Scientist: The binder covers a mostly helical surface of Drosophila mRpL10, the large ribosomal subunit protein uL10m, along with a short strand and loop.

The target sequence is: RGKINIQRPKAPHYERARVVAVTQPKYPELPKAKSCFKTRAERTQQQQENPYNEIIAREVRNWLDHSRLVAFFHLSSITADDIFRVRVQLHKQNLHLKSYGSKIIEQAVKNTRYEAIVPLFHSNHCIVFSPDPEKTAALLRIVRRVPQMVLLGGIVEETMLSRNQLVAYAQMPGLHAVQAQLVQTLSQAPGHLIQQLQAHQNSFVQVLDVHAKNQMNEETPKST

The starting antibody Fv is: VH: EVQLVQSGAEVKKPGESLKISCKGSGYSFTGYWIGWVRQMPGKGLEWMGIIYPGDSYTRYSPSFQGQVTISADKSITTAYLQWSSLKASDTAMYYCARLDYGDYFGFDYWGQGTLVTVSS VL: DIVMTQTPLSSPVTLGQPASISCRSSQSLVHSYGNTYLSWLQQRPGQPPRLLIYKISNRFSGVPDRFSGSGAGTDFTLKISRVEAEDVGVYYCMQATQFPYTFGGGTKVEIK

Modelled complex:
């Protein structure tokens, strides 16, 4: 029964299948099981439930939890030699370039405050981690020479920043010096003053977060 | 300049305990896995297990489960491989190697090896 | 456990001539996100192993371009386009797609 059996459609054109695969990791809770691409992709997803994927997710969680600077990039086609040179330059600045599967990242951030980053992984990507937020300027300087890495945004001190906000953060004079000056002042001040300064720091972080959200709203086009 | 420097060669008798070390430097020790690999004389490589020093999570090869203990002390950036009671069949070269899943997905840097000889 | 089978066991090669090493896995090494975590290691006489190739075909830092990797699924090949004296040693394939991690039995490359 050739023609009705031929109703078992071939997998969609490879470009359509690639679009579905690329877009699915960036959306929360896509309809499952009913996909017309039920083949190798679904078998591969069943393997995602094994302990091996949890091992990789554990690593991602650790880097997120211990990095005060996290930067997200879209990664275009790049040679292994070129990405290696970038990785070496970044490593010299205590900046750690990593690439993980989108589903692994989703699994790593599930039920955490980082869940909001999932939409950033809609395509080929990489992440740069660092314990040193003052290295943001060095990161941007190094990556500026790498057109294959397109900055999407980042996290600084647990505050999510857009691309423009991260660039502005990198240019803020004396943020590290301000932090050092604050520590010096706190070493000489009584406990009540320390509490008041910590409250101001929290307010400053909240102002940056509000500014980031306002900037996102201003960048939202009204067209069509 | 990532380096893994292992402790020196050991000559032991059957039944003795042993703890060999692997000190990592030049990288964020708690951000990478450390694996242990055995090479028996004239033989190939055997994966024994891995540890994530960031939280001490450990995974063993089934062939070595219960035979050795893998641990780490992140304060001195050192991983350990330990036997409670050595056997003559434990005579081998032991390597530590670094692994992460966000870079090369392979053991990218290796220690120089620790030769363990167990004989009466 | 994924069994990694290497051929040949020994590859005597004239200086300047190519060498080709095969590695076959007992099951697919393709991970759930489409990556294949197959690497090649070189162990020179009296030295620890070192990483040559990761993710099938990517050369690690400092590895000469005469080394190339290829393959897919269950069949993988390491090629040395022109063998040099320093290439003498044992070569291992290794899979990191699932636990336990497993190595091929090794292929000895030597100058004849």
């Amino acid at each position: 029964r050739g023609k009705i059996n031929i109703q078992r459609p071939k997998a969609p054109h490879y470009e359509r299948a690639r679009v579905v695969a690329v877009t699915q990791p960036k959306y929360p809770e896509l309809p499952k099981a009913k996909s017309c691409f039920k083949t190798r992709a679904e078998r591969t997803q069943q393997q995602q439930e094994n302990p091996y994927n949890e091992i990789i997710a554990r690593e991602v969680r650790n880097w997120l939890d211990h990095s005060r600077l996290v930067a997200f990039f879209h990664l275009s086609s790049i040679t292994a030699d070129d990405i290696f040179r970038v990785r070496v330059q970044l490593h010299k600045q205590n900046l750690h370039l990593k690439s993980y599967g989108s589903k692994i990242i989703e699994q790593a951030v599930k039920n955490t405050r980082y869940e909001a980053i999932v939409p950033l992984f809609h395509s080929n990507h990489c992440i740069v981690f660092s314990p040193d937020p003052e290295k943001t300027a060095a990161l941007l300087r190094i990556v500026r020479r790498v057109p294959q890495m397109v900055l999407l945004g980042g996290i600084v001190e647990e505050t999510m920043l857009s691309r423009n906000q991260l660039v502005a953060y990198a240019q803020m004079p004396g943020l590290h010096a301000v932090q050092a000056q604050l520590v010096q002042t706190l070493s000489q001040a009584p406990g009540h003053l320390i509490q008041q300064l910590q409250a101001h720091q929290n307010s400053f972080v909240q102002v940056l977060d509000v500014h980031a959200k306002n900037q996102m709203n201003e960048e939202t086009p009204k067209s069509t | 300049e990532v380096q893994l420097v292992q402790s020196g060669a050991e000559v032991k008798k059957p039944g003795e305990s042993l703890k060999i070390s692997c000190k990592g430097s030049g990288y964020s020790f708690t951000g990478y896995w450390i694996g242990w690999v055995r090479q028996m004389p004239g033989k190939g490589l055997e994966w024994m297990g891995i540890i994530y020093p960031g939280d001490s999570y450990t995974r063993y090869s089934p062939s070595f489960q219960g035979q050795v203990t893998i641990s780490a002390d992140k304060s001195i950036t050192t991983a350990y491989l330990q036997w409670s009671s050595l056997k003559a069949s434990d005579t081998a070269m032991y390597y530590c190697a670094r692994l992460d899943y966000g870079d090369y997905f392979g053991f990218d840097y290796w220690g120089q090896g620790t030769l363990v000889t167990v004989s009466s | 456990d994924i069994v990694m089978t290497q051929t040949p066991l020994s590859s005597p090669v004239t200086l300047g001539q190519p060498a080709s090493i095969s590695c076959r896995s007992s099951q697919s090494l393709v991970h759930s996100y489409g990556n294949t975590y197959l690497s090649w290691l070189q162990q020179r006489p009296g030295q620890p192993p070192r990483l040559l190739i990761y993710k099938i075909s990517n050369r690690f830092s400092g590895v000469p371009d005469r080394f190339s990797g290829s393959g897919a699924g269950t069949d993988f090949t390491l090629k040395i386009s022109r063998v040099e004296a320093e290439d003498v040693g044992v070569y291992y394939c290794m899979q990191a797609t699932q636990f336990p991690y497993t190595f091929g039995g090794g292929t000895k490359v030597e100058i004849k």

Colleague: Every structure and outcome here is predicted, and none is measured. HC and LC mark the binder's heavy and light chains, each numbered sequentially.

Scientist: Does serine in place of HC Gly31, with valine in place of LC Ile56, make the binder stick better?

Colleague: Yes, predicted binding improves. In CDR-H1, glycine's backbone hydrogen bond to target Trp63 gives way to serine packing against that residue. LC position 56, in CDR-L2, has no steady contact either way. The packing may help, but neither replacement is isolated. Both enter the working design.

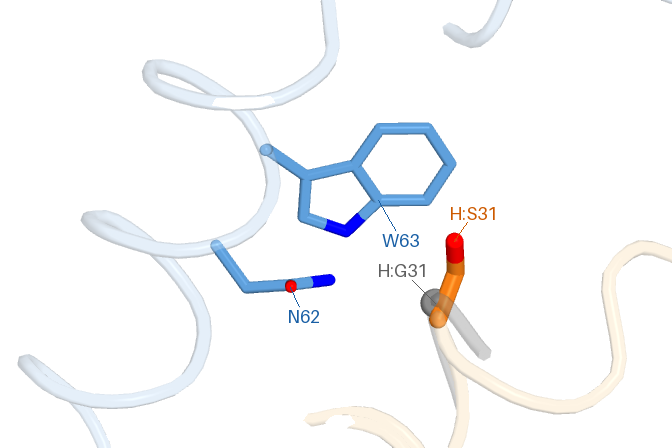
Serine in place of HC Gly31 beside target Asn62 and Trp63, with the old residue gray, the new orange and the target blue. Here and below, any dashes link polar atoms that lie close in one sampled model; only those that persist from model to model count as bonds in the text.

Scientist: Does tryptophan in place of HC Tyr104, with isoleucine in place of LC Val56, hurt binding?

Colleague: Yes, predicted binding suffers badly. The CDR-H3 tyrosine only grazes target Phe84 and Arg87, and the variant cannot be placed reliably. The larger ring may fit poorly, but there are no dependable contacts to confirm that.

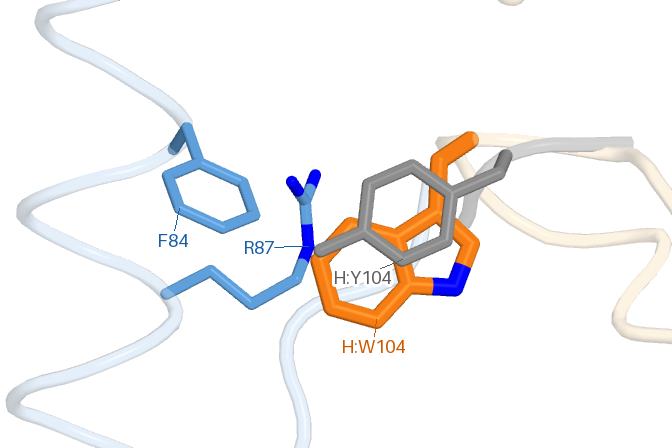
Tryptophan in place of HC Tyr104, with target Phe84 and Arg87.

Scientist: With tryptophan in place of HC Tyr101 and methionine in place of HC Tyr104, do we lose affinity?

Colleague: Yes, predicted affinity falls sharply. HC Tyr101 lies against target Tyr52, Ile56 and Glu59, and its backbone hydrogen-bonds to that glutamate. No trustworthy pose remains. Enlarging such a surrounded residue could disrupt CDR-H3, though the methionine may also contribute.

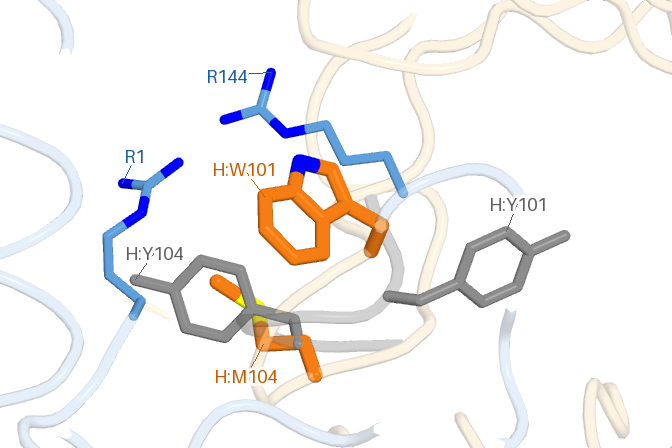
Tryptophan in place of HC Tyr101 and methionine in place of HC Tyr104, with target Arg1 and Arg144.

Scientist: Would a variant with isoleucine in place of LC Val56 and tyrosine in place of LC Phe99 be preferred?

Colleague: No, the working design is predicted to bind far better. The CDR-L3 phenylalanine rests on target Tyr52 and Ile55, whereas the variant's placement is uncertain. An added hydroxyl might be costly to bury against this greasy patch.

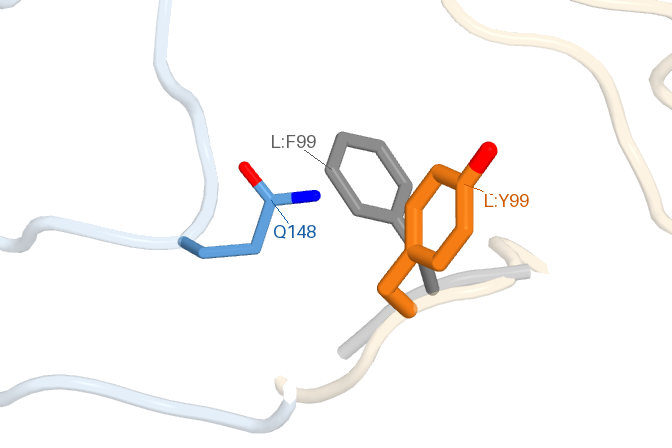
Tyrosine in place of LC Phe99, with target Gln148.

Scientist: I need something at least as good as the working design. Does histidine in place of HC Ser31, with serine in place of HC Gly54, clear that bar?

Colleague: Yes, and it surpasses it in the predictions. Histidine keeps the contact with target Trp63 and also reaches Asn62 and His66. In CDR-H2, serine hydrogen-bonds to target Asn62, where glycine had no steady contact. A broader ring and a new hydroxyl plausibly suit this aromatic and polar stretch of helix. Both carry forward.

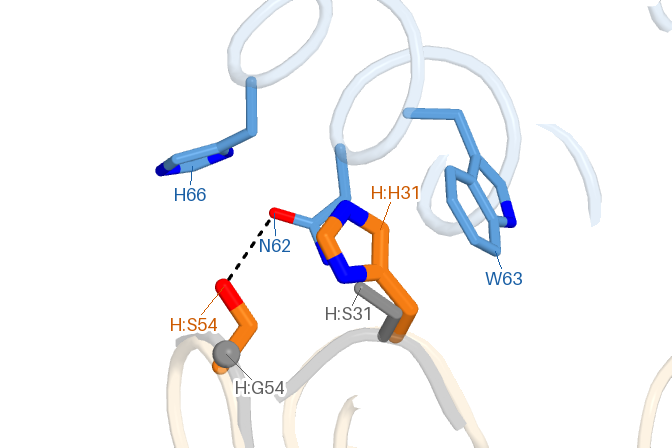
Histidine in place of HC Ser31 and serine in place of HC Gly54, with target Asn62, Trp63 and His66.

Scientist: Does binding improve with serine in place of HC Thr30, leucine in place of HC Ile50 and isoleucine in place of LC Val56?

Colleague: No, modelled binding is much worse. Threonine's backbone hydrogen bond to target Asn62 dwindles to a glancing contact from serine. The other positions make no steady contact before or after. The lost bond may matter, as may altered packing within the antibody.

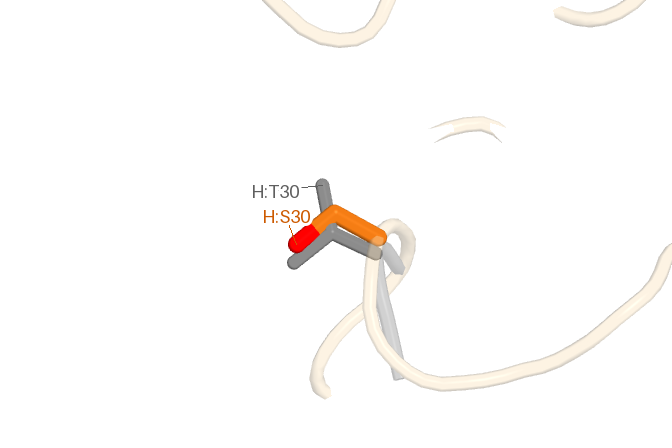
Serine in place of HC Thr30.

Scientist: Is binding hurt by lysine in place of LC Val30, isoleucine in place of LC Val56 and serine in place of LC Asn58?

Colleague: Yes, it is predicted to weaken. LC position 58 skims target Ala80 either way, and the other two hold no contact. Elsewhere, HC Tyr101 and LC Tyr33 actually gain interactions, so the contacts do not explain the decline.

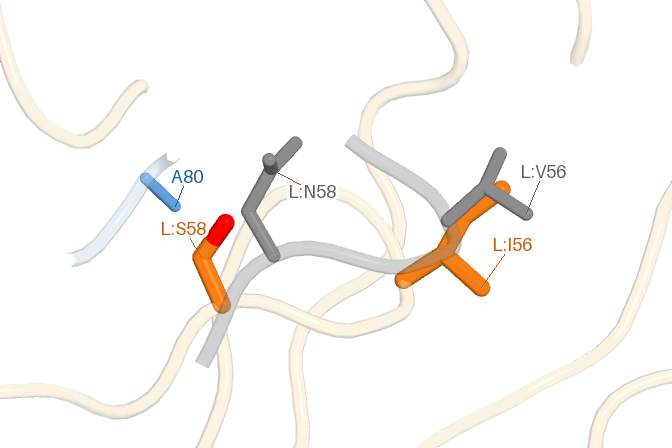
Serine in place of LC Asn58 and isoleucine in place of LC Val56, with target Ala80.

Scientist: If we put isoleucine in place of HC Leu99 and lysine in place of LC Val30, do we lose affinity?

Colleague: No, computed affinity is kept. Neither position engages the target before or after. HC Tyr57 trades target Ile55 for Glu54, among other shifts that may cancel out. The working design stays.

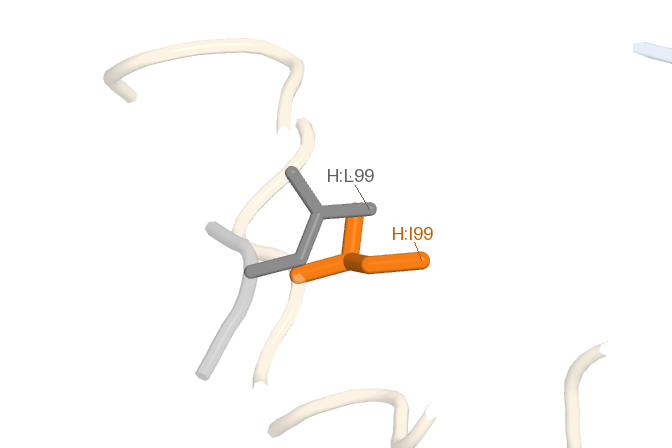
Isoleucine in place of HC Leu99.

Scientist: Take threonine in place of HC Ser28, glutamate in place of HC Asp103, lysine in place of LC Val30, isoleucine in place of LC Val56 and serine in place of LC Asn58. Is that variant preferred?

Colleague: No, neither design is predicted to bind better. Either acid at HC position 103 forms a salt bridge with target Arg87, so that pairing seems to tolerate extra length. The other replaced positions have little or no contact, and gains elsewhere come with losses. Nothing carries forward.

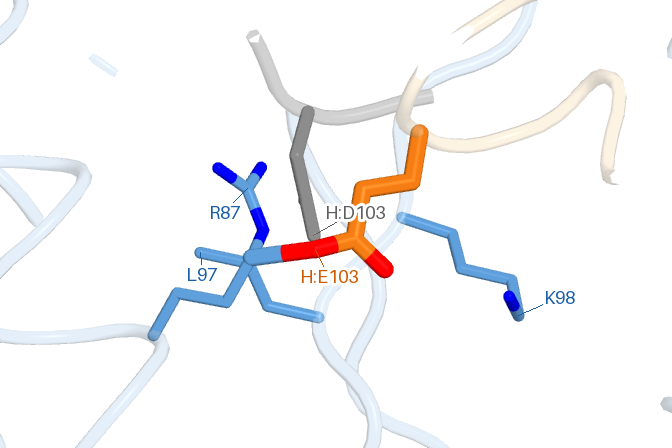
Glutamate in place of HC Asp103, with target Arg87, Leu97 and Lys98.

Scientist: Do we at least match the working design with threonine in place of HC Ser28, isoleucine in place of HC Leu99, glutamate in place of HC Asp103 and threonine in place of HC Tyr104?

Colleague: Yes, and the prediction is slightly better. Glutamate keeps the salt bridge to target Arg87, while tyrosine's hydrogen bond to it disappears. HC Ile99 now brushes target Glu59, and HC position 28 stays out of contact. Elsewhere, HC His31 loses packing on target Asn62, but HC Tyr101 gains it on target Tyr52 and Ile55. CDR-H3 may settle better, though no single replacement earns the credit. All four are kept.

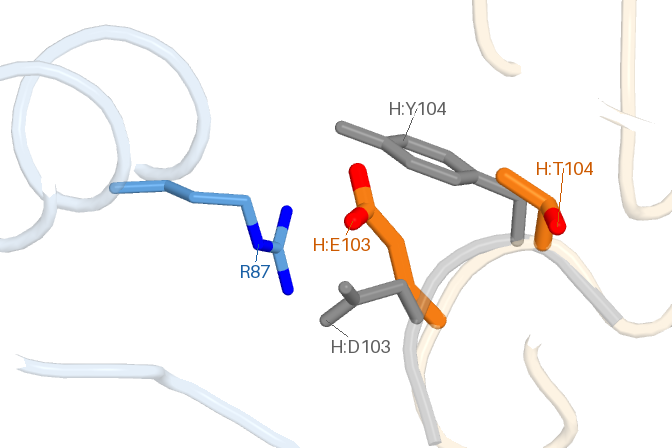
Glutamate in place of HC Asp103 and threonine in place of HC Tyr104, with target Arg87.

Scientist: Does it stick better with serine in place of both HC Thr28 and HC Gly106, and isoleucine in place of LC Val56?

Colleague: No, predicted binding stays roughly level. None of these positions holds a target contact in either design. HC Tyr101 and LC Tyr33 lose some packing, apparently at little cost. The working design stands.

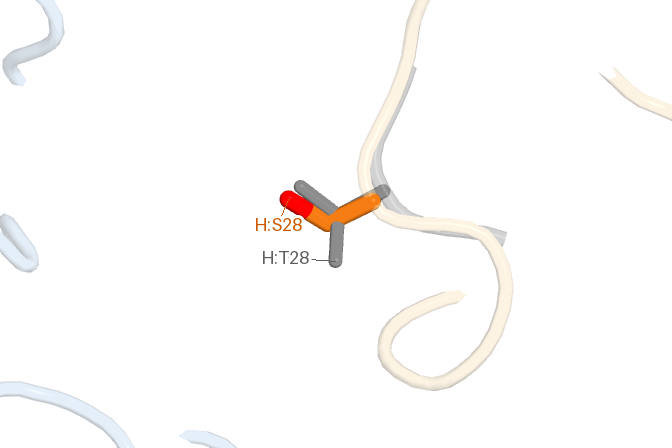
Serine in place of HC Thr28.

Scientist: Does it hurt to have serine in place of HC Thr28, histidine in place of HC Thr104 and isoleucine in place of LC Val56?

Colleague: Yes, modelled binding slips slightly. Neither the old nor the new residues touch the target steadily, so the contacts offer no explanation.

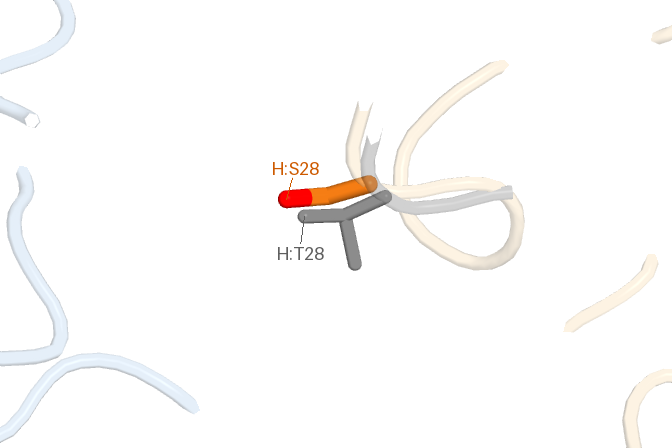
Serine in place of HC Thr28.

Scientist: Do we lose affinity with isoleucine in place of HC Asp55 and tyrosine in place of HC Arg59?

Colleague: Yes, expected affinity drops steeply. In CDR-H2, the aspartate forms a salt bridge with target Arg58, while HC Arg59 leans on target Pro51 and Ile55. The variant has no reliable pose. Removing the charge partner is a plausible cause, but the tyrosine could share the blame.

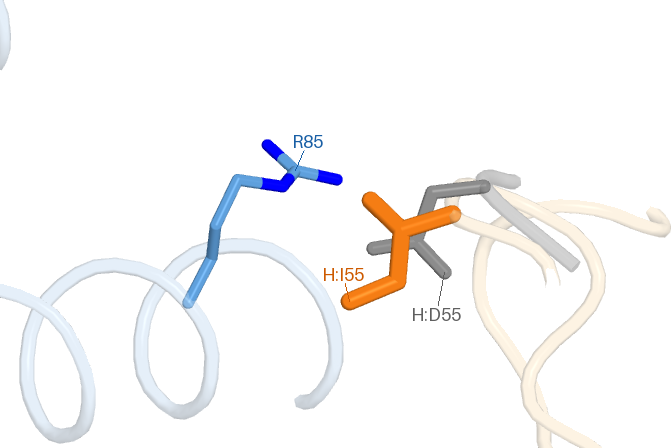
Isoleucine in place of HC Asp55, with target Arg85.

Scientist: On the present working design, would lysine in place of LC Val30, isoleucine in place of LC Val56 and serine in place of LC Asn58 be preferred?

Colleague: No, predicted binding is about equal, so they are not adopted. The pose shifts, yet these positions still offer only a faint touch on target Ala80. The same set hurt earlier, so its effect may depend on the surrounding sequence.

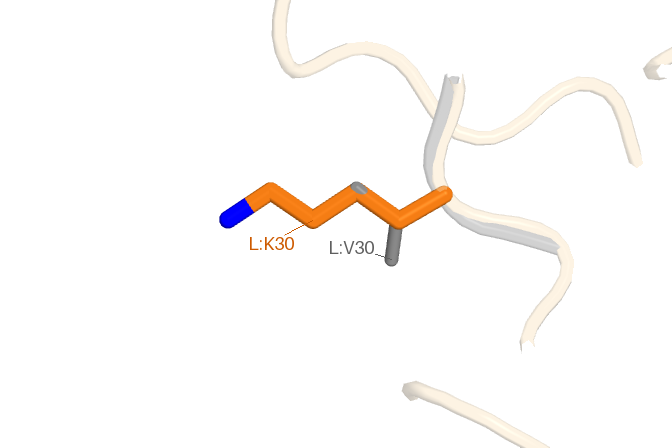
Lysine in place of LC Val30.

Scientist: Is a variant with aspartate in place of LC Ser28 at least as good as the working design?

Colleague: Yes, it is predicted to match it, without displacing it. Neither residue at this CDR-L1 position makes steady contact, so the charge seems to find no lasting partner. HC Tyr101 loses its packing on target Tyr52 without evident penalty.

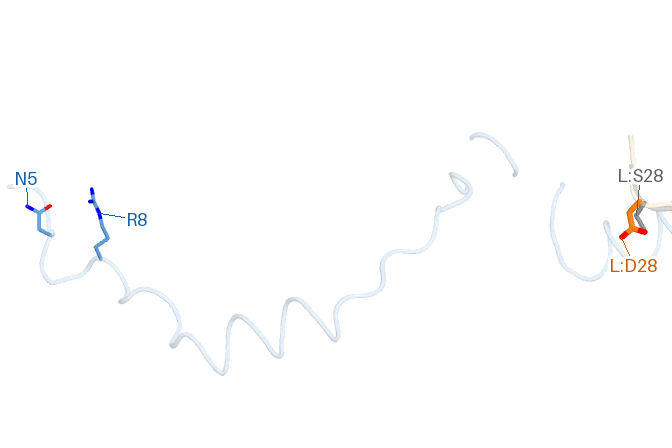
Aspartate in place of LC Ser28, with target Asn5 and Arg8.

Scientist: Which design is best overall?

Colleague: The one carrying HC Thr28, His31, Ser54, Ile99, Glu103 and Thr104, plus LC Val56. It is predicted to bind far better than the start, with a confidently modelled interface.

Its sequence is: VH: EVQLVQSGAEVKKPGESLKISCKGSGYTFTHYWIGWVRQMPGKGLEWMGIIYPSDSYTRYSPSFQGQVTISADKSITTAYLQWSSLKASDTAMYYCARIDYGETFGFDYWGQGTLVTVSS VL: DIVMTQTPLSSPVTLGQPASISCRSSQSLVHSYGNTYLSWLQQRPGQPPRLLIYKVSNRFSGVPDRFSGSGAGTDFTLKISRVEAEDVGVYYCMQATQFPYTFGGGTKVEIK

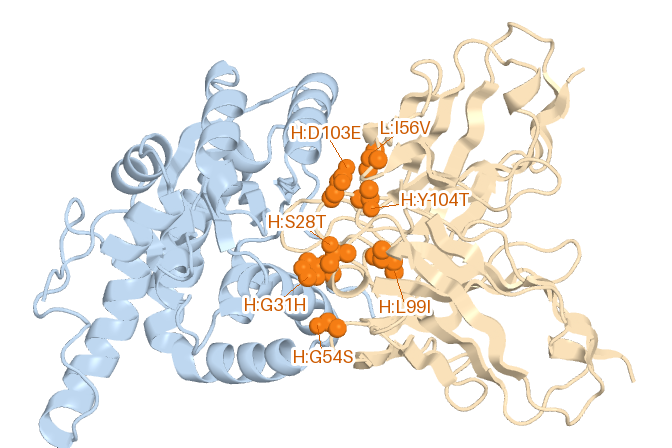
The final complex, with the target pale blue, the binder pale orange and side chains that differ from the start as orange spheres.

Scientist: What does this target want from a binder?

Colleague: The predictions favor aromatic rings, notably HC Tyr101, HC Phe105 and LC Phe99, over the patch formed by target Tyr52, Ile55 and Ile56. Around target Asn62, Trp63 and His66, they favor histidine at HC position 31 together with a small hydrogen-bonding residue at HC position 54. Acids meet the basic residues: HC Asp55, Asp100 and Glu103 pair with target Arg58, Lys98 and Arg87, respectively.

They argue against tryptophan at HC positions 101 or 104, tyrosine at LC position 99, and disturbing HC Thr30 and Ile50 or HC Asp55 and Arg59. Each warning comes from combined replacements, so the individual effects remain uncertain.